Designing a minibinder for a DUF2750 protein

Our target is a DUF2750 domain-containing protein from Geodermatophilus: MTDPDPSAVWNDLAASGGLWAWGDEDGVAPWTDGGHDVLPLWTAADRAEAESLADAEPGEGPVFLDVDALLEAIPEWVAAGVGAAGLESEGGRFLLTVPMAELTERLLRLQVDRSA

We start from this 68-residue minibinder: NLIKIILKIILRILLYYFIEIMEKKEKEGGKIVLTEEEKKPFELYREVVKLYKGPESDAYKKAKFRNR

The site has two parts. The binder's two helices lie against the target's helices, around Pro75, Val78 and Leu108, while its tail runs past the target's Val28 and Pro30 and the acidic Asp24, Glu57 and Glu60. Every complex here is modeled, and every outcome is predicted rather than measured. Each round mutates the working design, our best binder so far.

We begin with R12K, I32F, A63V and F65Y. The old residues touch, in order, the target's Gln111, Val78, Pro30 and the patch around Ala80. What this variant does to predicted binding is essentially nothing, so we keep the start. The valine reaches the target's Trp77, Ala80 and Val82, but the tyrosine and lysine lose their hold, so gains and losses may cancel.

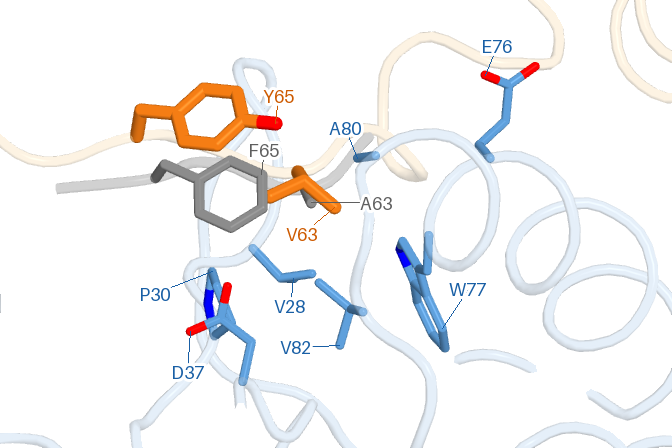
A63V and F65Y, with old side chains gray and new ones orange, beside target Pro30, Trp77, Ala80 and Val82 in blue. Throughout, dashed lines are the polar contacts of just the one model drawn; a bond that most other predictions lack is treated as absent in the text.

Round two tries K8V, F42Q, K64R and F65M. Both lysines pair with target acids, and the phenylalanines rest on the target's Pro75 and Pro30. The models give far weaker binding. The variant has no reliable placement on the target, so we cannot trace the loss to any contact.

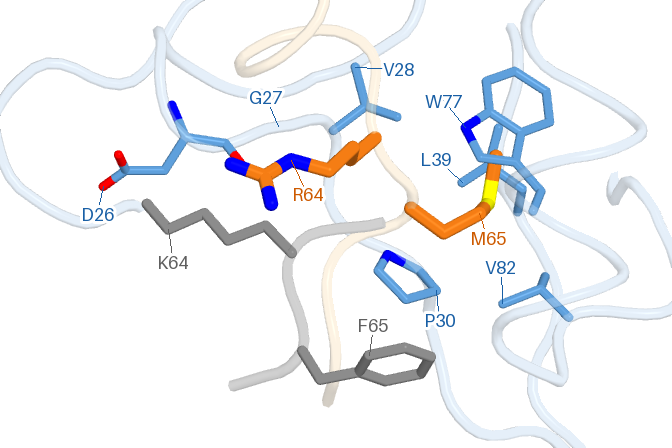
K64R and F65M, laid onto the earlier pose, near target Val28, Pro30 and Trp77.

Next come V49L, A59P, K61A and F65W. Binder Val49 and Lys61 meet the target's Glu72, Ala59 its Glu25, and Phe65 its Pro30. With these mutations, binding is likely to be comparable, and the start stays. The tryptophan covers the same patch as phenylalanine, and the lysine's lost salt bridge appears dispensable in this company.

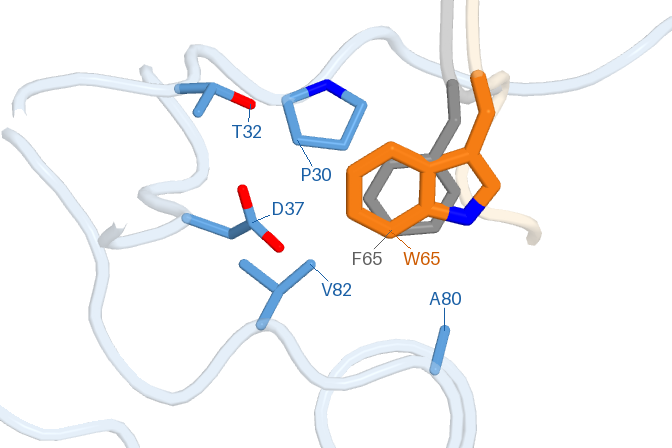
F65W beside target Pro30, Asp37, Ala80 and Val82.

Round four, K8N, R46N and K61I, replaces the salt-bridge partners of the target's Asp68, Glu76 and Glu72. Its predicted effect is to reduce binding. All those bridges go, and shedding so much positive charge probably suits this acidic surface poorly.

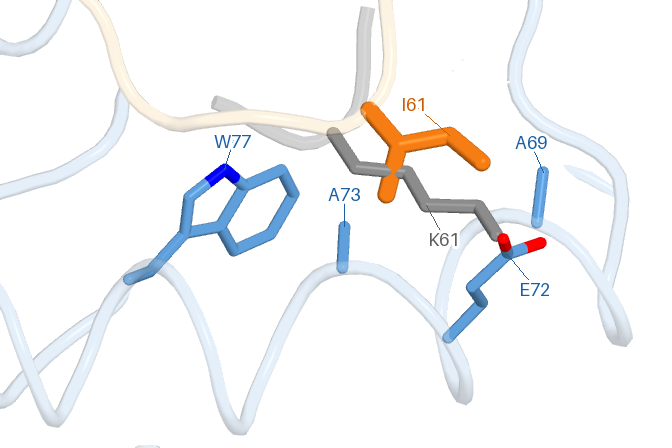
K61I beside target Glu72, Ala73 and Trp77.

Now take I19K, I32A and Y60N. The isoleucines touch the target's Thr104 and Val78, and the tyrosine its Asp24 and Val63. What this produces is weaker computed binding. The lysine keeps the old contacts, but alanine and asparagine only graze the target, which points to lost packing.

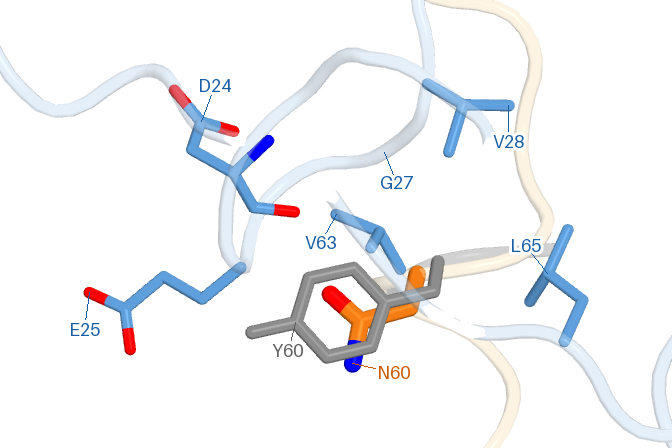
Y60N among target Asp24, Glu25, Gly27 and Val63.

Round six brings F18L, I32M, V49I and P55E. The first three positions lie against the target's Pro75, Val78 and Glu72, while the binder's proline has no lasting contact. If we make these mutations, binding is likely to be far better, and this becomes the working design. The new side chains keep the same partners, and binder Phe42 gains the target's Val78. A subtly better fit is possible, but the contacts don't explain so large a gain.

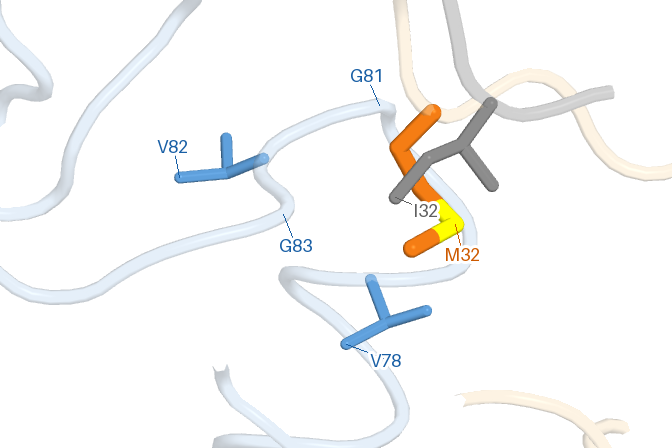
I32M beside target Val78, Gly81 and Gly83.

From there we try L18W, M32S, K53N and Y60M, at positions touching the target's Pro75, Val78, Glu72 and Val63. The predicted effect is to reduce binding sharply. The tryptophan spreads toward the target's Met100 and Thr104, but the binder shifts and its Glu26 loses its hydrogen bonds. Its bulk may displace the helix, while the serine and asparagine give up packing and a salt bridge.

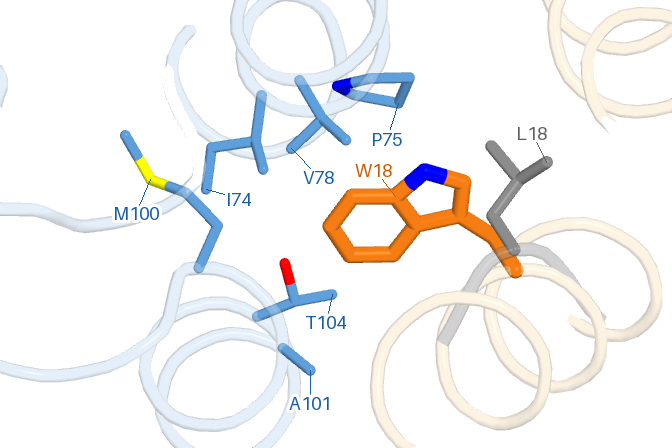
L18W among target Ile74, Pro75, Met100 and Thr104.

Round eight is L18N, I49V, A59P and A63V. The old residues touch the target's Pro75 and Glu72, brush its Glu25, and touch its Pro30, respectively. This produces weaker modeled binding. Proline and valine add packing in the tail, but the asparagine scarcely reaches the target's Pro75, suggesting that binder position 18 needs a nonpolar side chain.

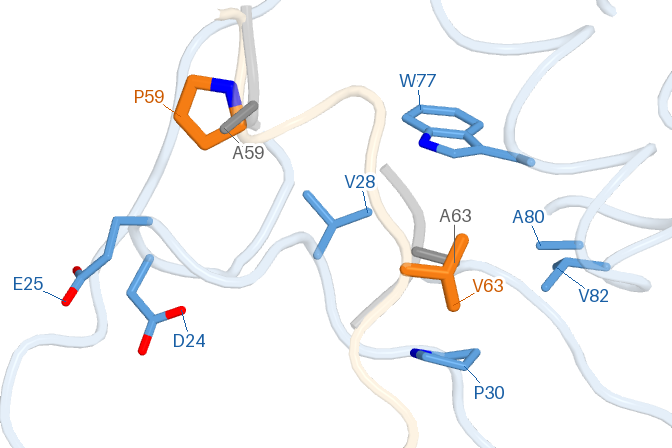
A63V and A59P near target Glu25, Pro30, Trp77 and Val82.

Consider S57L, A59P and K61A. The serine has no stable partner, the alanine skims the target's Glu25, and the lysine pairs with its Glu72. With these mutations, binding is likely to be better, and we carry all three forward. The leucine lies along the target's Glu72 and Glu76, the proline meets its Glu25, and binder Asp58 and Tyr60 gain backbone hydrogen bonds. A better-seated loop seems to outweigh the lost salt bridge.

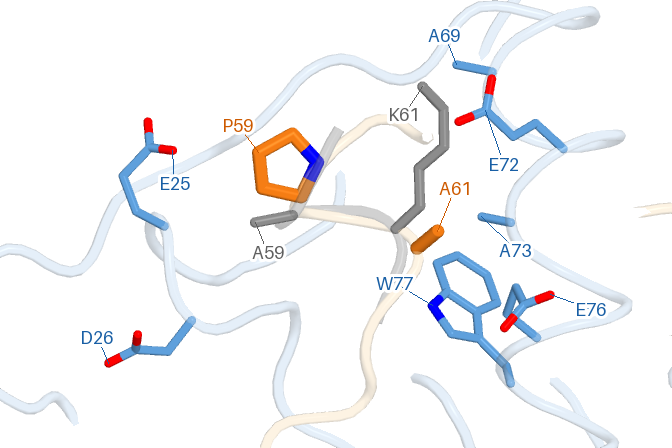
K61A and A59P near target Glu25, Glu72, Ala73 and Glu76.

Round ten combines L15G, Y45S, K53T and L57F. The first two positions contact the target's Leu71, and the others its Glu72. What this does to predicted binding is reduce it greatly. Phenylalanine keeps the leucine's contacts, but the three smaller residues largely let go. Both binder helices probably lose anchors, and glycine may also destabilize the first.

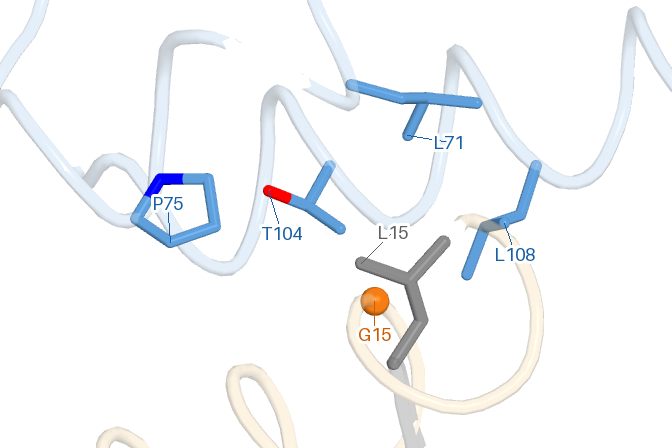
L15G beside target Leu71, Thr104 and Leu108.

We turn to M32S, L57N, Y60F and F65I, where the old residues pack against the target's Val78, Glu76, Val28 and Pro30. The computed result is much weaker binding. Serine and asparagine disengage, while isoleucine stays on the target's Pro30. The new phenylalanine moves to the target's Glu72 and Glu76, so the tyrosine's hydroxyl may help position the loop.

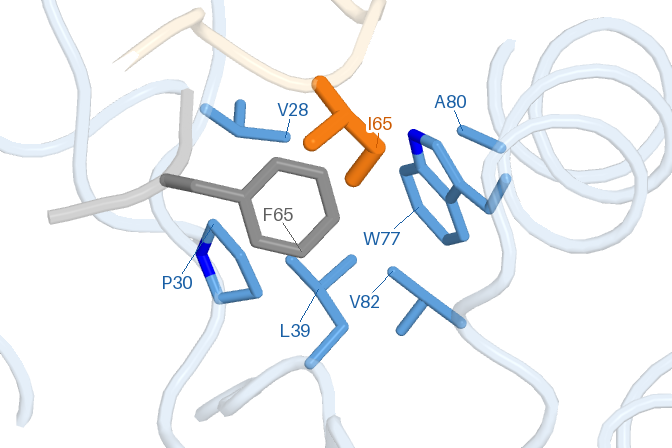
F65I, with the old binder laid onto the new pose, near target Pro30, Trp77 and Val82.

Round twelve has M32I, D58N, A61S and A63V, at positions touching the target's Val78, Glu72, Ala73 and Pro30. Binding is likely to be comparable, so the working design stands. The valine again extends its packing, and the others preserve their contacts. Isoleucine and methionine look roughly interchangeable here, which cautions against crediting round six to methionine alone.

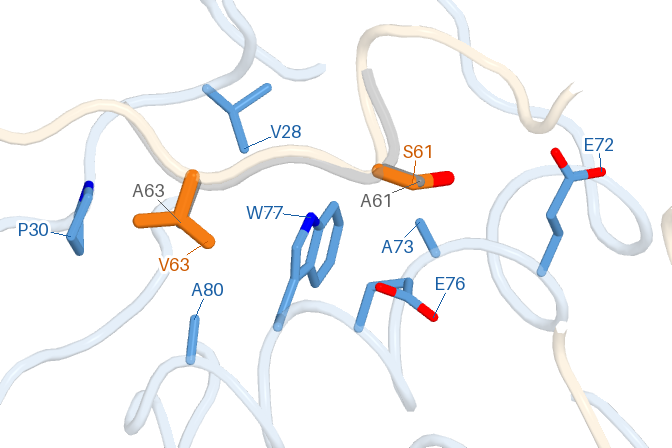
A63V and A61S near target Pro30, Ala73, Glu76 and Trp77.

Next are E23K, D58N and A63V. Binder Glu23 sits near the target's like-charged Glu105, Asp58 bonds through its backbone to target Glu72, and Ala63 touches target Pro30. The predicted effect is to improve binding, and all three join the working design. The lysine forms a salt bridge with that Glu105, the asparagine adds a hydrogen bond to Glu72, and the valine reaches target Trp77. Since the latter two mutations also appeared in the previous, neutral round, charge reversal is the likeliest explanation, though it isn't isolated.

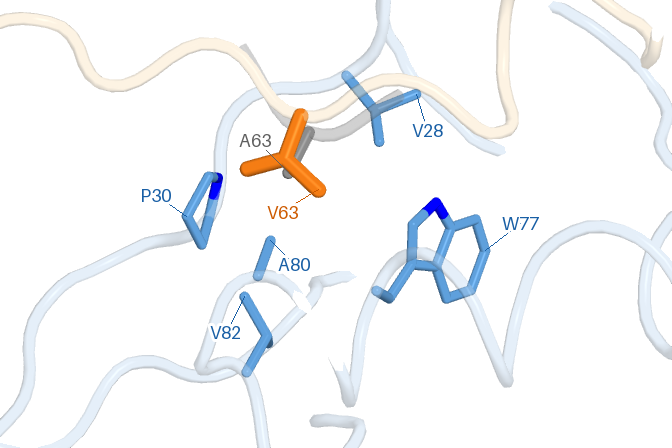
A63V among target Pro30, Trp77, Ala80 and Val82.

Round fourteen tries L15F, G30Y and Y60T. The leucine touches the target's Leu71 and Leu108, the glycine grazes its His36, and the tyrosine spans its Gly23, Asp24, Val28, Val63 and Leu65. This produces far weaker predicted binding. Both new rings find contacts, but the threonine packs only against target Leu65, so losing the tyrosine is a plausible cause.

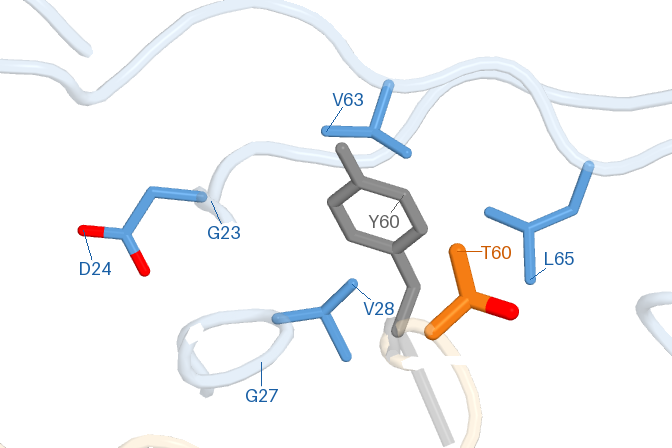
Y60T among target Asp24, Val28, Val63 and Leu65.

Then we have E26V, M32S and V63M. The glutamate bonds to the backbone of the target's Met100 and Ala101, the methionine covers its Val78, and the valine its Pro30. With these mutations, binding is likely to be poorer. The serine finds backbone hydrogen bonds and the new methionine reaches target Leu39, but these apparently cannot replace the glutamate's bonds and the bulk at binder position 32.

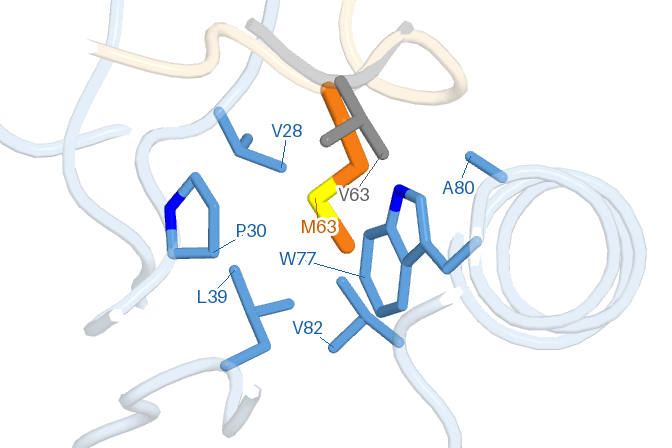
V63M among target Pro30, Leu39, Trp77 and Val82.

Round sixteen makes F42I, K64G and R66N. The phenylalanine rests on the target's Pro75 and Val78, and both basic residues pair with its Glu57 and Glu60. The modeled effect is reduced binding. Isoleucine still touches target Pro75 and glycine keeps the backbone bond to target Val28, but the tail's salt bridges vanish, which probably explains the drop.

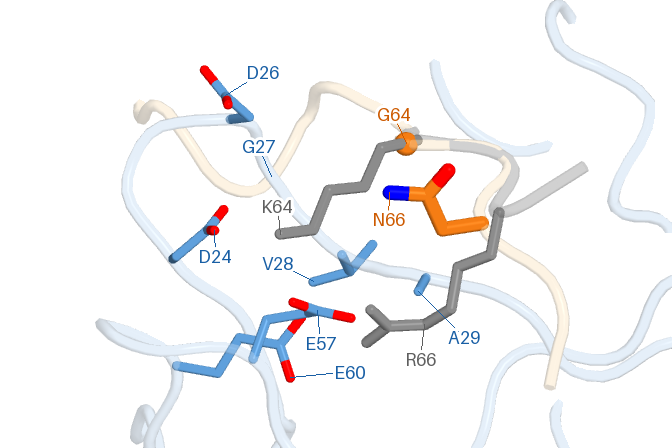
K64G and R66N near target Asp24, Val28, Glu57 and Glu60.

Now come Y16W, R46N and K64Y. The old tyrosine touches the target's Leu108, the arginine pairs with its Glu76, and the lysine with its Asp24, Glu57 and Glu60. What this produces is far weaker predicted binding. The tryptophan finds no steady partner, and at the other two positions hydrogen bonds replace salt bridges, probably a poor trade on this acidic surface.

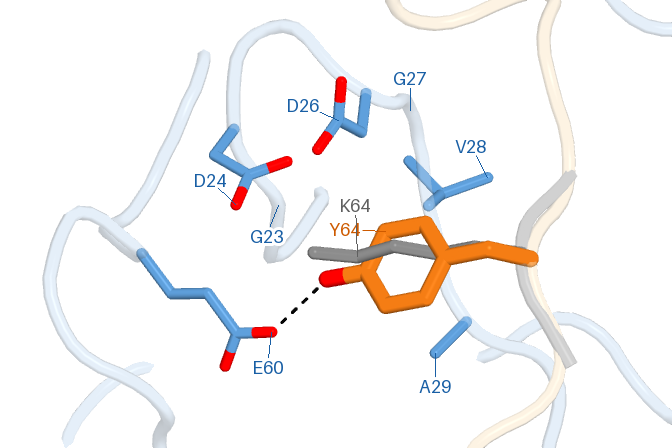
K64Y beside target Asp24, Val28, Ala29 and Glu60.

The best design overall is therefore the one from round thirteen, predicted to bind far better than the start in a confidently modeled complex. It carries F18L, E23K, I32M, V49I, P55E, S57L, D58N, A59P, K61A and A63V.

Here is its sequence: NLIKIILKIILRILLYYLIEIMKKKEKEGGKMVLTEEEKKPFELYREVIKLYKGEELNPYAKVKFRNR

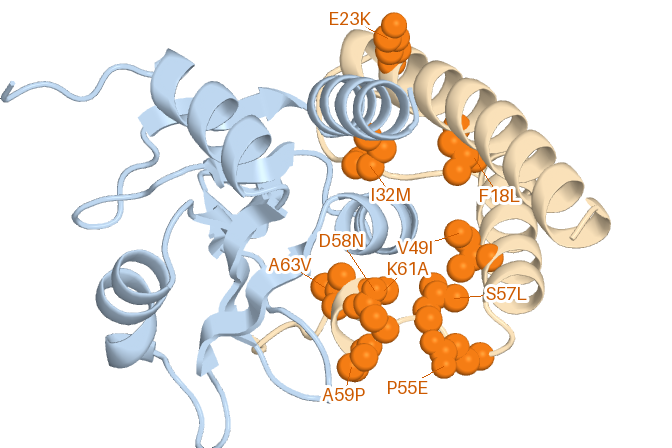
The whole final complex, with the target pale blue, the binder pale orange, and side chains that differ from the start as orange spheres.

So what does this target want? Against its helices, the predictions favor nonpolar packing from the binder's Leu15, Leu18, Met22, Phe42, Tyr45 and Leu57, with methionine or isoleucine at position 32. In the binder's tail, they favor tyrosine at 60 and accommodate valine at 63. Around that packing, they favor positive charge at binder positions 23, 46, 53, 64 and 66, facing the target's acids, while binder Glu26 holds the target's backbone.

Because the mutations came in groups, each preference is an inference. Still, the predictions argue against small or polar residues at the packing positions, tryptophan at 18, replacing the binder's Tyr60, and stripping the positive charges from the end of its tail.